# Reading a Binder Interface: EIIB and a Four-Helix Minibinder

The target is the D-galactosamine-specific EIIB component of a bacterial PTS system, machinery that imports sugars while phosphorylating them. The binder is a 91-residue helical minibinder. All structures and outcomes here are computed predictions; none is a laboratory measurement.

Target sequence: MGEPNILLTRIDNRLIHGQVGVTWTMTLGANLILVADDVVADDTLQQQLMSVTAQSSGAGVRFFTIQKTIDVIHKASPNQKIFIVCRTPQVVRKLVEGGVPIKEVNVGNMHFDKGKHALSKKVYVDDKDLEDLQAIQAAGVEVYIQDVPGDMKEHIK

Starting binder sequence: MLNELLERAMDLVEAVQVQEDAESFKEAMIKLFKLFIKIAKKIGDDEFRKEIRKLYEELQKMDDIEELKKLLKKLVTVFAKHALEYLKKQQ

A model of the two together, with the target as the first chain:
């Protein structure tokens, strides 16, 4: 198989629970949402809820561990237009370092927590988050903050 | 409007899951049941409404958090089944 058709990889602490995930899926024209998350891969309750969200966008959905994603991504059909959703920069870094051919990363929603500071209204990071984002950039991947498709891209320095 | 209700449903399930005692868990579940009834009415699914009411009767008898957690899983399963069937028909 050739290179997988990954339309976008998005970091969102809520994965696809929110309306924003539906909007991104539809705007991208994705037909497959790939949730790469070790916890959700084994959580049938969350998978059921996210499947409803994915169906409202018209896309199929798969729930894989990080390692499963790395293992199978190159087997994707060229007809699969893949939107990858990850909870954190650490997950995306593992995918990139594992050989998943991610070309651009959208930082969408990262919640406030103790020890984090704002990069934008909806993106809070600590030093580890920044280190992971910088490592992704150093691998040649475009990284930008954008909450919804109509917003301006804000690149991370 | 249906997408907004679906998002609120996901938010409420998350709010239920974080409750650590049976009383708070049960109160949060009541809000979720009310929303699912609203969704059932909006999509015109009488069987969904009947299943929700049956599970609500079970809720009223429960005081144990482990039983409440099992009921939450049953409720979400019923919701997902009916919501997916409805959404597939719209395509």
């Amino acid at each position: 198989m050739g290179e997988p058709n990954i339309l976008l990889t998005r970091i969102d602490n809520r994965l696809i629970h929110g309306q924003v995930g539906v909007t991104w899926t539809m705007t991208l024209g994705a037909n497959l949402i790939l949730v790469a998350d070790d916890v959700v891969a084994d959580d049938t309750l969350q998978q059921q809820l996210m499947s409803v969200t994915a169906q409202s966008s018209g896309a199929g959905v798969r729930f894989f561990t990080i390692q499963k994603t790395i293992d199978v991504i190159h087997k994707a059909s060229p007809n699969q237009k893949i939107f990858i959703v990850c909870r954190t920069p650490q997950v995306v870094r593992k995918l990139v370092e594992g050989g998943v051919p991610i070309k651009e990363v959208n930082v969408g929603n990262m919640h406030f927590d103790k020890g984090k500071h704002a990069l934008s209204k909806k993106v809070y990071v600590d030093d580890k988050d920044l280190e992971d984002l910088q490592a992704i950039q150093a691998a040649g991947v475009e990284v930008y903050i954008q909450d919804v498709p109509g917003d301006m891209k804000e690149h991370i320095k | 409007m249906l997408n907004e209700l679906l998002e609120r449903a996901m938010d409420l399930v998350e709010a239920v899951q974080v409750q650590e005692d049976a009383e708070s868990f049960k109160e949060a579940m009541i809000k979720l049941f009310k929303l699912f009834i609203k969704i059932a009415k909006k999509i015109g699914d009488d069987e969904f409404r009947k299943e929700i009411r049956k599970l609500y009767e079970e809720l009223q008898k429960m005081d144990d958090i482990e039983e409440l957690k099992k009921l939450l899983k049953k409720l979400v399963t019923v919701f997902a089944k009916h919501a997916l069937e409805y959404l597939k028909k719209q395509q």

The site combines target helix residues, including Leu45, Gln46, Gln48, Leu49, Val52 and Gln55, with loop residues such as Arg14 and His17. It is a greasy strip with polar and charged edges. In the starting model, binder helix 1 places Leu6, Met10 and Val13 on the strip and pairs Asp11 and Glu14 with target Arg14. Binder helix 4 adds Leu72, Val76, Phe79, Leu84 and Leu87, while Gln91 hydrogen-bonds to target Gln55. This design is the first current lead.

## 1. L6I, D11W and Q91R

Q: How should the L6I, D11W, Q91R mutant be ranked against the current lead in predicted binding to the target?

A: Below it. Ile6 still rests on target Val52, but Trp11 only stacks against target Arg14, where Asp11 formed a salt bridge. Arg91 grazes target Gln55, losing both of Gln91's hydrogen bonds. A likely factor is that tryptophan has no charge to pair with arginine, though the three substitutions are not separated. The lead stays.

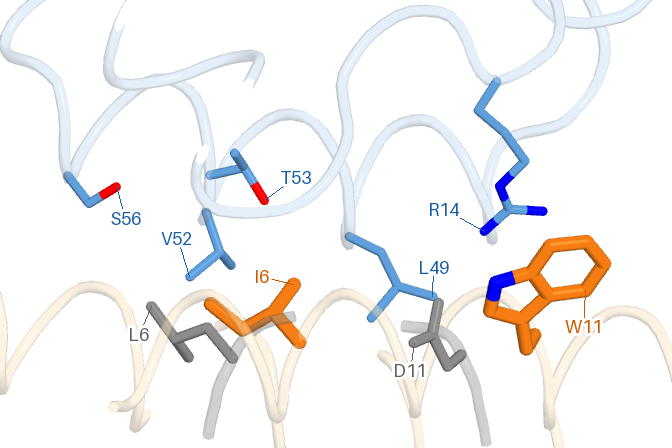
Close-up of L6I and D11W, with the old side chains gray, the new ones orange and target residues, including Arg14 and Val52, blue. Here and below, any dashes link polar atoms that lie close in one sampled model; the text follows the consensus of the predictions, so the two can differ.

## 2. F79M and L87Q

Q: Do F79M and L87Q together strengthen or weaken the predicted complex with the target?

A: They do neither. Met79 makes only faint contact with target Leu49, which Phe79 covers firmly. Gln87 leaves target Ser56 but keeps Val52 and Gln55, and its side chain hydrogen-bonds to the backbone of Val52. Perhaps the new polar contact offsets the lost greasy one. The lead is unchanged.

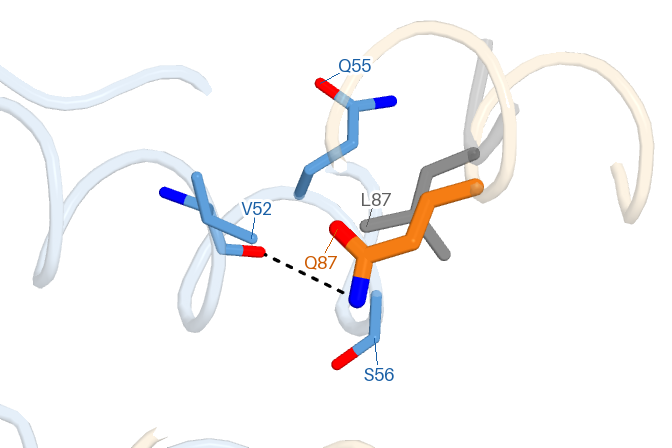
Close-up of L87Q beside target Val52, Gln55 and Ser56.

## 3. N3L and M10Y

Q: Would you expect N3L and M10Y to loosen this binder's hold on the target?

A: No, the predicted hold is about unchanged. Leu3 settles against target Gln19 and Val22, where Asn3 has only slight contacts. Tyr10 keeps target His17 but gives up Leu49 and Met50, which Met10 also covers. Gains at one position may balance losses at the other. The lead stays.

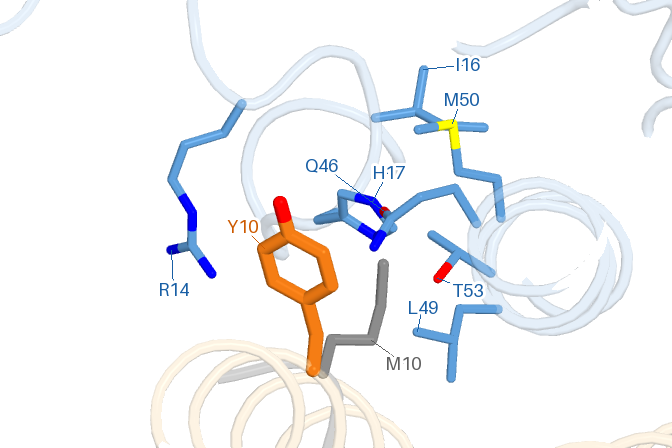
Close-up of M10Y near target His17, Gln46, Leu49 and Met50.

## 4. L6A and L87I

Q: Do L6A and L87I sacrifice predicted binding strength?

A: No, strength is roughly preserved. Ala6 still meets target Val52 as Leu6 does, and Ile87 keeps Leu87's contacts with target Val52, Gln55 and Ser56. Binder Lys88 loses its contact with Gln55. Both new side chains remain nonpolar, which plausibly explains the tolerance. The lead is not replaced.

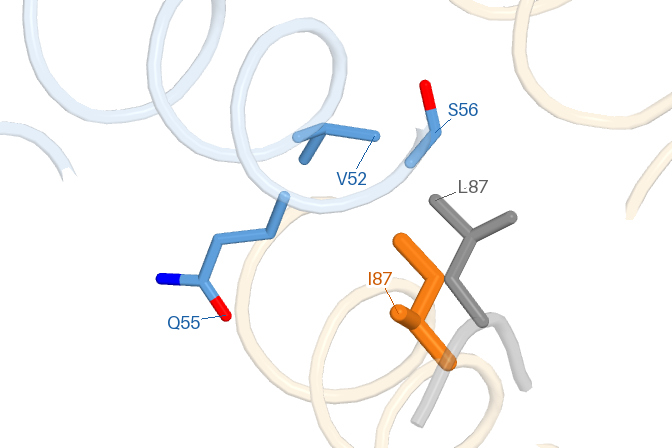
Close-up of L87I beside target Val52, Gln55 and Ser56.

## 5. E7T, A83R and L84Y

Q: Is the E7T, A83R, L84Y combination a predicted gain of affinity?

A: No, predicted affinity falls by a large margin. In the lead, Glu7 lies against target Gly18, Ala83 against Val52, and Leu84 against Val52 and Gln55. The model cannot place any of the three replacements with confidence, so their contacts cannot be compared. Bulky Arg83 and Tyr84 may crowd the site, but no single substitution can be blamed. The lead stays.

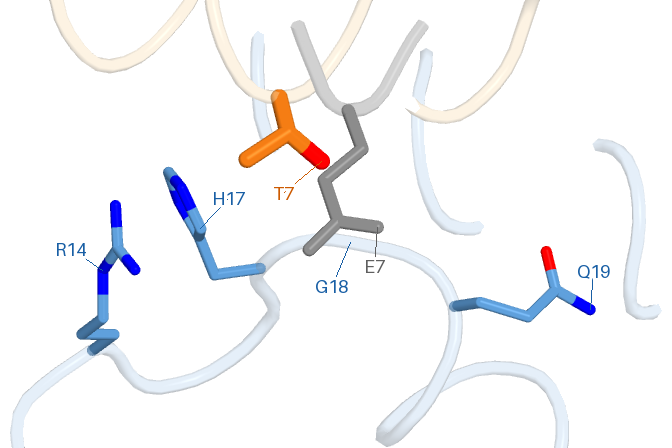
Close-up of E7T near target Arg14, His17, Gly18 and Gln19.

## 6. L72F and K88A

Q: Would the L72F, K88A mutant outcompete the current lead for the target?

A: The prediction says no; it plausibly loses. Phe72 still covers target Leu45, as Leu72 does. Ala88 merely grazes target Gln55, which Lys88 contacts more fully. Alanine's shorter side chain may account for part of the loss, but the pair is tested only together. The lead is kept.

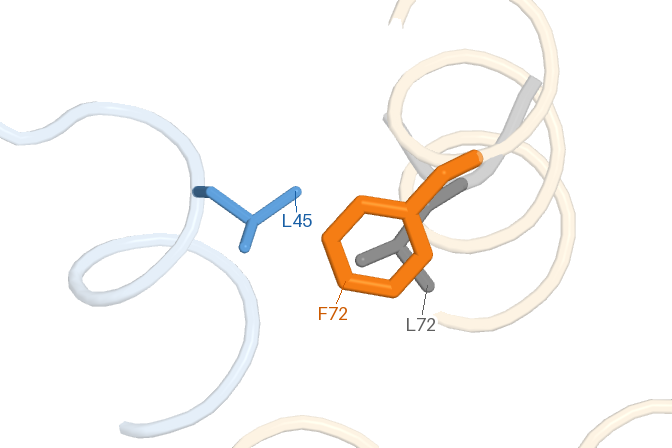
Close-up of L72F against target Leu45.

## 7. V13I and K88R

Q: How should the V13I, K88R mutant be ranked against the current lead in predicted binding?

A: Below it. Yet Ile13 rests on target Leu49 just as Val13 does, and Arg88 keeps Lys88's contact with target Gln55. Both swaps preserve the general character of the side chain, and the contacts do not explain the drop. The lead stays.

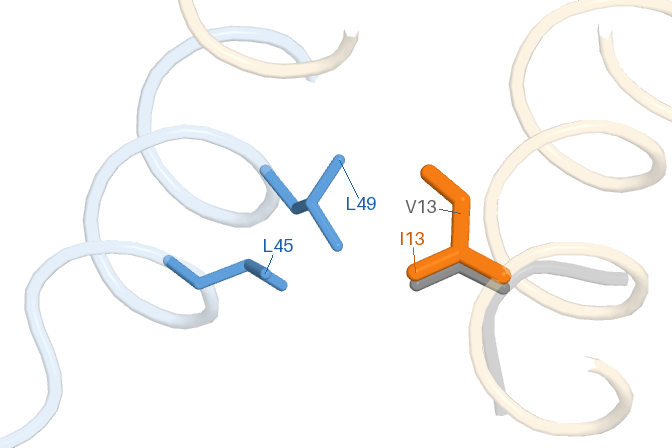
Close-up of V13I near target Leu45 and Leu49.

## 8. L72W

Q: Does L72W strengthen or weaken the predicted complex with the target?

A: It weakens it. Trp72 stays on target Leu45, but its neighbors change: Leu6 leaves target Val52, Val13 leaves Leu49, and Met10 exchanges His17 for Val52. Leu84 gains Ser51. Tryptophan's bulk probably disturbs the surrounding fit, and here the substitution stands alone. The lead is unchanged.

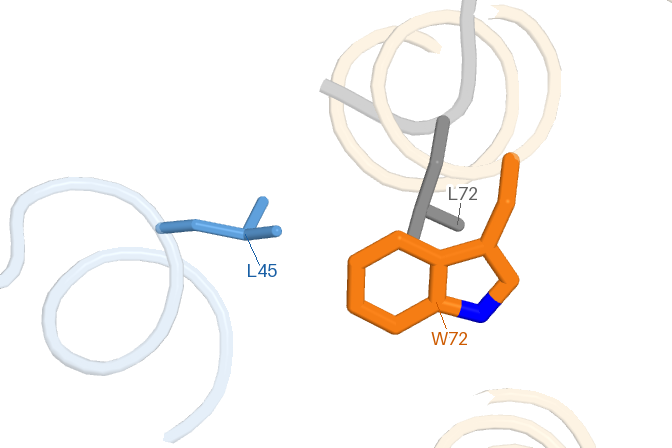
Close-up of L72W against target Leu45.

## 9. E4Q, D11E and A80R

Q: Would you expect E4Q, D11E and A80R to loosen this binder's hold on the target?

A: No, the predicted hold is about the same. Position 4 has no steady target contact before or after. Glu11 loses Asp11's salt bridge with target Arg14, while Arg80 keeps Ala80's contact with target Gln48 and adds Val52. Longer Arg80 may compensate for the lost charge pair. The lead stays.

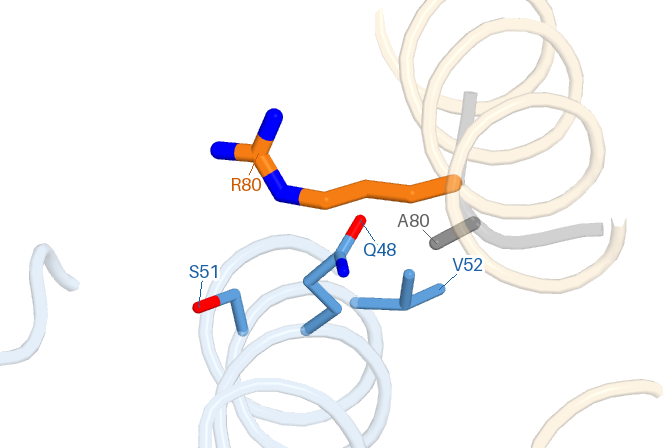
Close-up of A80R near target Gln48, Ser51 and Val52.

## 10. D11W and Q91H

Q: Do D11W and Q91H sacrifice predicted binding strength?

A: Yes, strength is sacrificed. Trp11 lies on target Arg14 without Asp11's salt bridge. His91 only brushes target Gln55, Ser56 and Gly58, whereas Gln91 hydrogen-bonds to Gln55. Binder Glu7 also loses target Gly18. Lost polar pairing is a plausible cause, but the two substitutions remain entangled. The lead is kept.

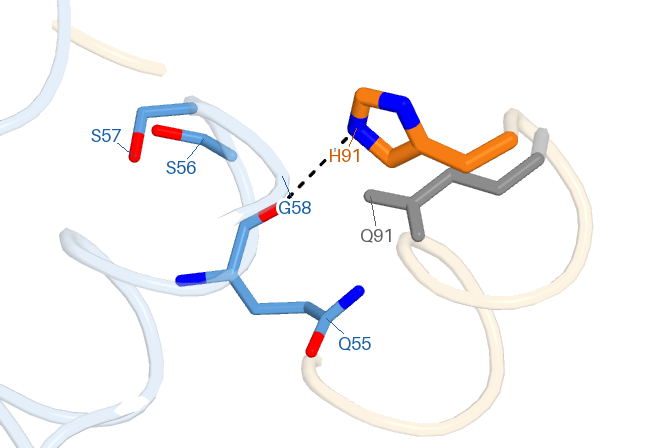
Close-up of Q91H near target Gln55, Ser56, Ser57 and Gly58.

## 11. L6M and L87I

Q: Is the L6M, L87I pair a predicted gain of affinity?

A: No, predicted affinity is about unchanged. Met6 keeps Leu6's contact with target Val52 and adds Leu49. Ile87 keeps target Val52 and Gln55 but loses Leu87's contact with Ser56, and binder Ala80 leaves target Gln48. One nonpolar side chain replaces another at both positions, so a small effect is unsurprising. The lead stays.

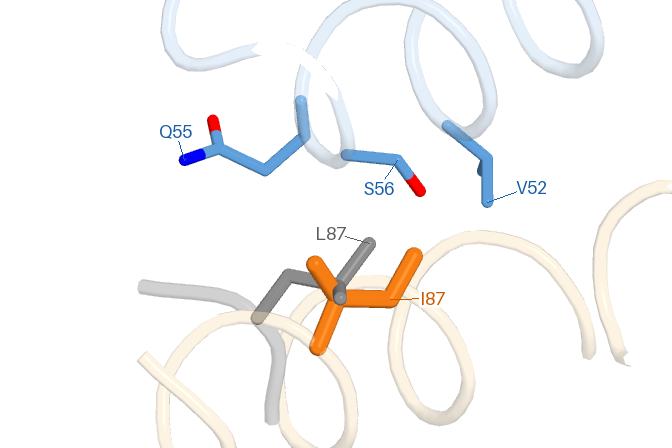
Close-up of L87I beside target Val52, Gln55 and Ser56.

## 12. E7D

Q: Would the E7D mutant outcompete the current lead for the target?

A: Yes, the prediction is that it plausibly would. Glu7 merely lies against target Gly18; Asp7 hydrogen-bonds to that residue's backbone through its side chain and also touches target His17. Elsewhere, Met10 and Gln17 gain hydrogen bonds to target Gln46 and Asp43. The charge is unchanged, so the shorter side chain probably fits better here. E7D is carried forward in a new current lead.

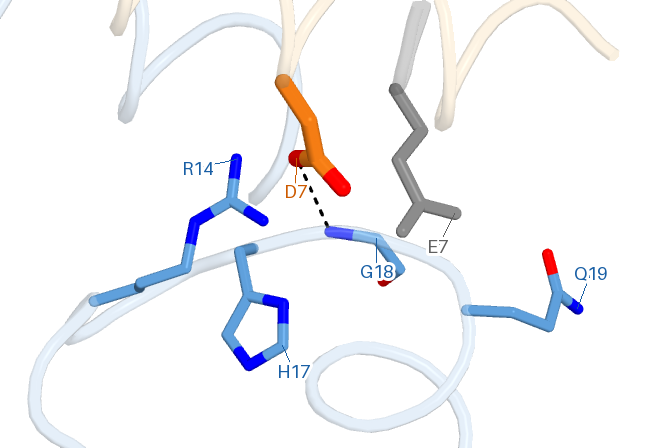
Close-up of E7D near target Arg14, His17, Gly18 and Gln19.

## 13. E27R and L84S

Q: How should the E27R, L84S mutant be ranked against the current lead in predicted binding?

A: Above it. Position 27 has no steady target contact before or after. Leu84 lies against target Val52 and Gln55; Ser84 instead hydrogen-bonds to Gln55 through both backbone and side chain. Small, polar serine plausibly suits polar Gln55, although E27R is not tested apart. Both substitutions join E7D in the new current lead.

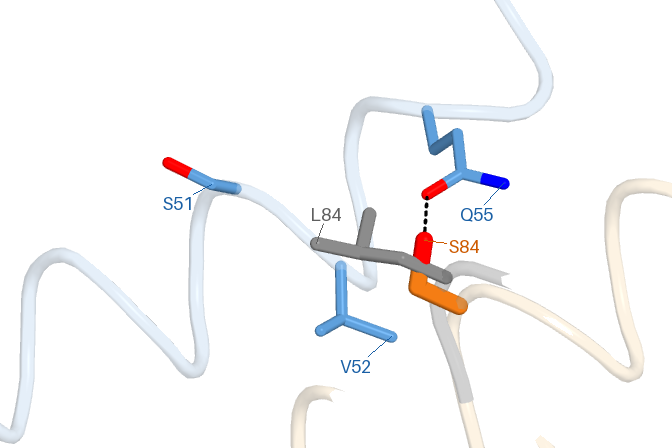
Close-up of L84S near target Ser51, Val52 and Gln55.

## 14. L72K

Q: Does L72K strengthen or weaken the predicted complex with the target?

A: It weakens it greatly. Leu72 covers target Leu45, whereas Lys72 has no steady target contact. Neighboring Lys73 also leaves Leu45, and Val76 leaves target Gln48. A charged side chain is probably a poor match for greasy Leu45. As a lone substitution, L72K accounts for the loss. The lead stays.

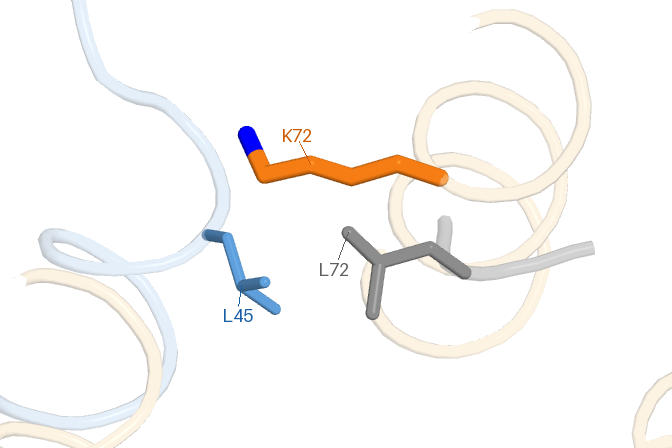
Close-up of L72K near target Leu45.

## 15. L6F, A83L and S84K

Q: Would you expect L6F, A83L and S84K to loosen this binder's hold on the target?

A: Yes, the hold is predicted to loosen. Phe6 keeps target Val52 and adds Leu49, while position 83 touches Val52 only lightly before and after. Lys84 lies against target Ser51, Val52 and Gln55 but lacks both of Ser84's hydrogen bonds to Gln55. That loss may matter most, though the substitutions are not separated. The lead is kept.

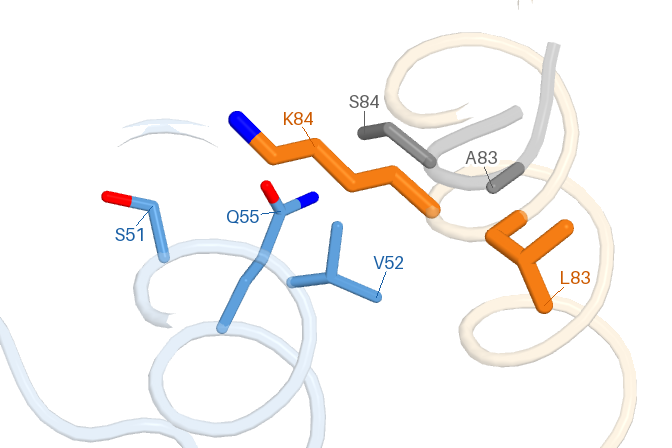
Close-up of S84K and A83L near target Ser51, Val52 and Gln55.

## 16. M10R and M62L

Q: Do M10R and M62L sacrifice predicted binding strength?

A: No, strength is about preserved. Arg10 keeps Met10's contacts with target Gln46, Leu49 and Met50, and its side chain adds hydrogen bonds to Gln46 and to the backbones of Arg14 and Ile16. Position 62 has no steady target contact either way. The contacts do not show why these additions bring no gain. The lead stays.

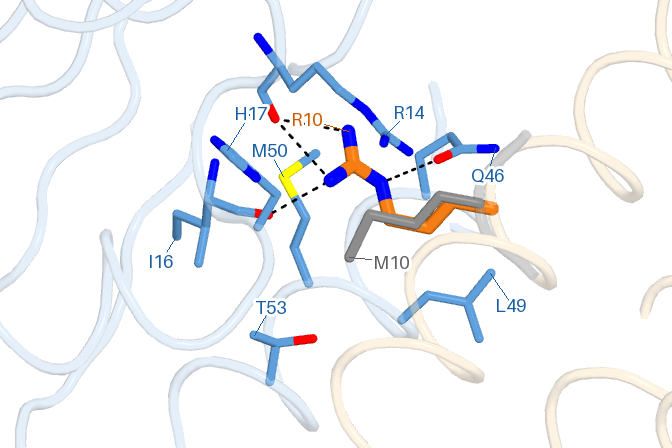
Close-up of M10R near target Arg14, Ile16, Gln46, Leu49 and Met50.

## 17. L6I

Q: Is L6I a predicted gain-of-affinity substitution?

A: No, predicted affinity is about unchanged. Ile6 and Leu6 both rest on target Val52. The two side chains are equally nonpolar and similar in size, which probably explains the near tie. The lead is unchanged.

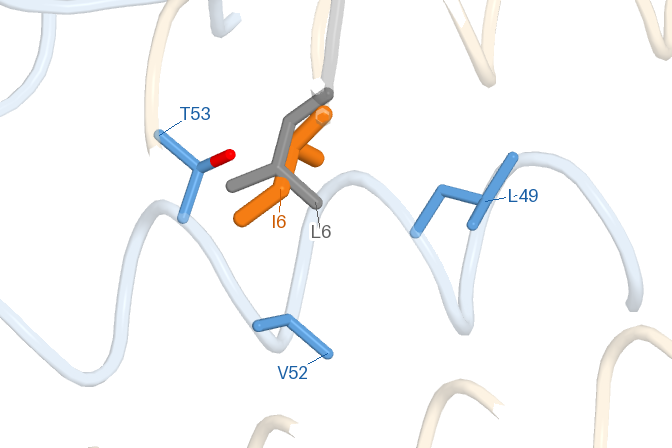
Close-up of L6I near target Leu49, Val52 and Thr53.

## 18. M10R, E14D and L87V

Q: Would the M10R, E14D, L87V mutant outcompete the current lead for the target?

A: Yes, the prediction is that it plausibly would. Arg10 again hydrogen-bonds to target Gln46 and the backbones of Arg14 and Ile16, despite a nearby like charge on Arg14. Asp14 hydrogen-bonds to Gln46, which Glu14 only grazes, but sits near like-charged target Asp43. Val87 exchanges Leu87's contact with target Val52 for Gln55 and Ser56. M10R brings no gain beside contact-free M62L, so the benefit may need E14D, L87V or the combination. All three are carried forward.

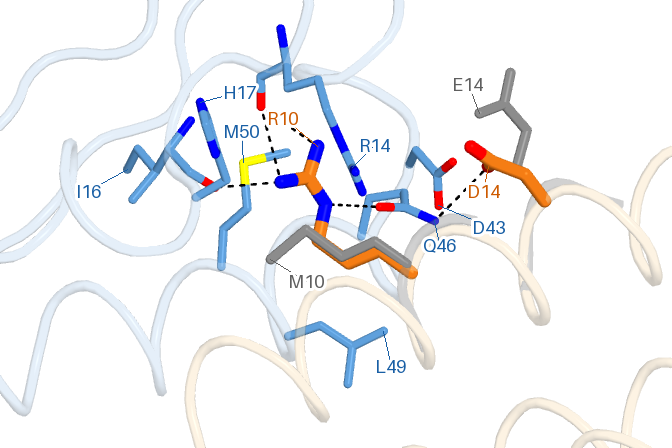
Close-up of M10R and E14D near target Arg14, Asp43, Gln46 and Leu49.

## What this target wants from a binder

The last mutant is the overall best, predicted to bind far better than the starting design. It carries E7D, M10R, E14D, E27R, L84S and L87V.

Final binder sequence: MLNELLDRARDLVDAVQVQEDAESFKRAMIKLFKLFIKIAKKIGDDEFRKEIRKLYEELQKMDDIEELKKLLKKLVTVFAKHASEYVKKQQ

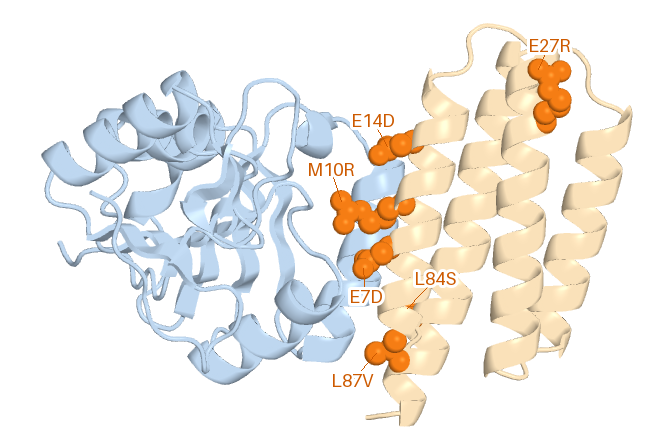
The whole final complex, with the target pale blue, the binder pale orange and the side chains that differ from the start shown as orange spheres.

The predictions favor a greasy core with precise polar contacts around it. On binder helix 4, position 72 wants leucine against target Leu45: tryptophan is worse and lysine far worse when tested alone, and phenylalanine is worse alongside K88A. Position 6 needs only a modest nonpolar side chain on target Val52, since isoleucine alone changes little; phenylalanine appears only in a weaker combination.

On helix 1, aspartate at position 7 is the clearest gain, reaching target Gly18 and His17. Aspartate at position 11 pairs with target Arg14; tryptophan there accompanies two losses, both with Gln91 also replaced, yet glutamate appears in a near tie. Arginine at position 10 offers hydrogen bonds but is not sufficient for a gain.

Near target Gln55, small, polar Ser84 looks favorable, while tyrosine and lysine at position 84 occur only in losing combinations. Position 87 tolerates several side chains, and valine belongs to the best design. Keeping Gln91 seems prudent. The choices to avoid are charge against Leu45 and excess bulk where the fit is close.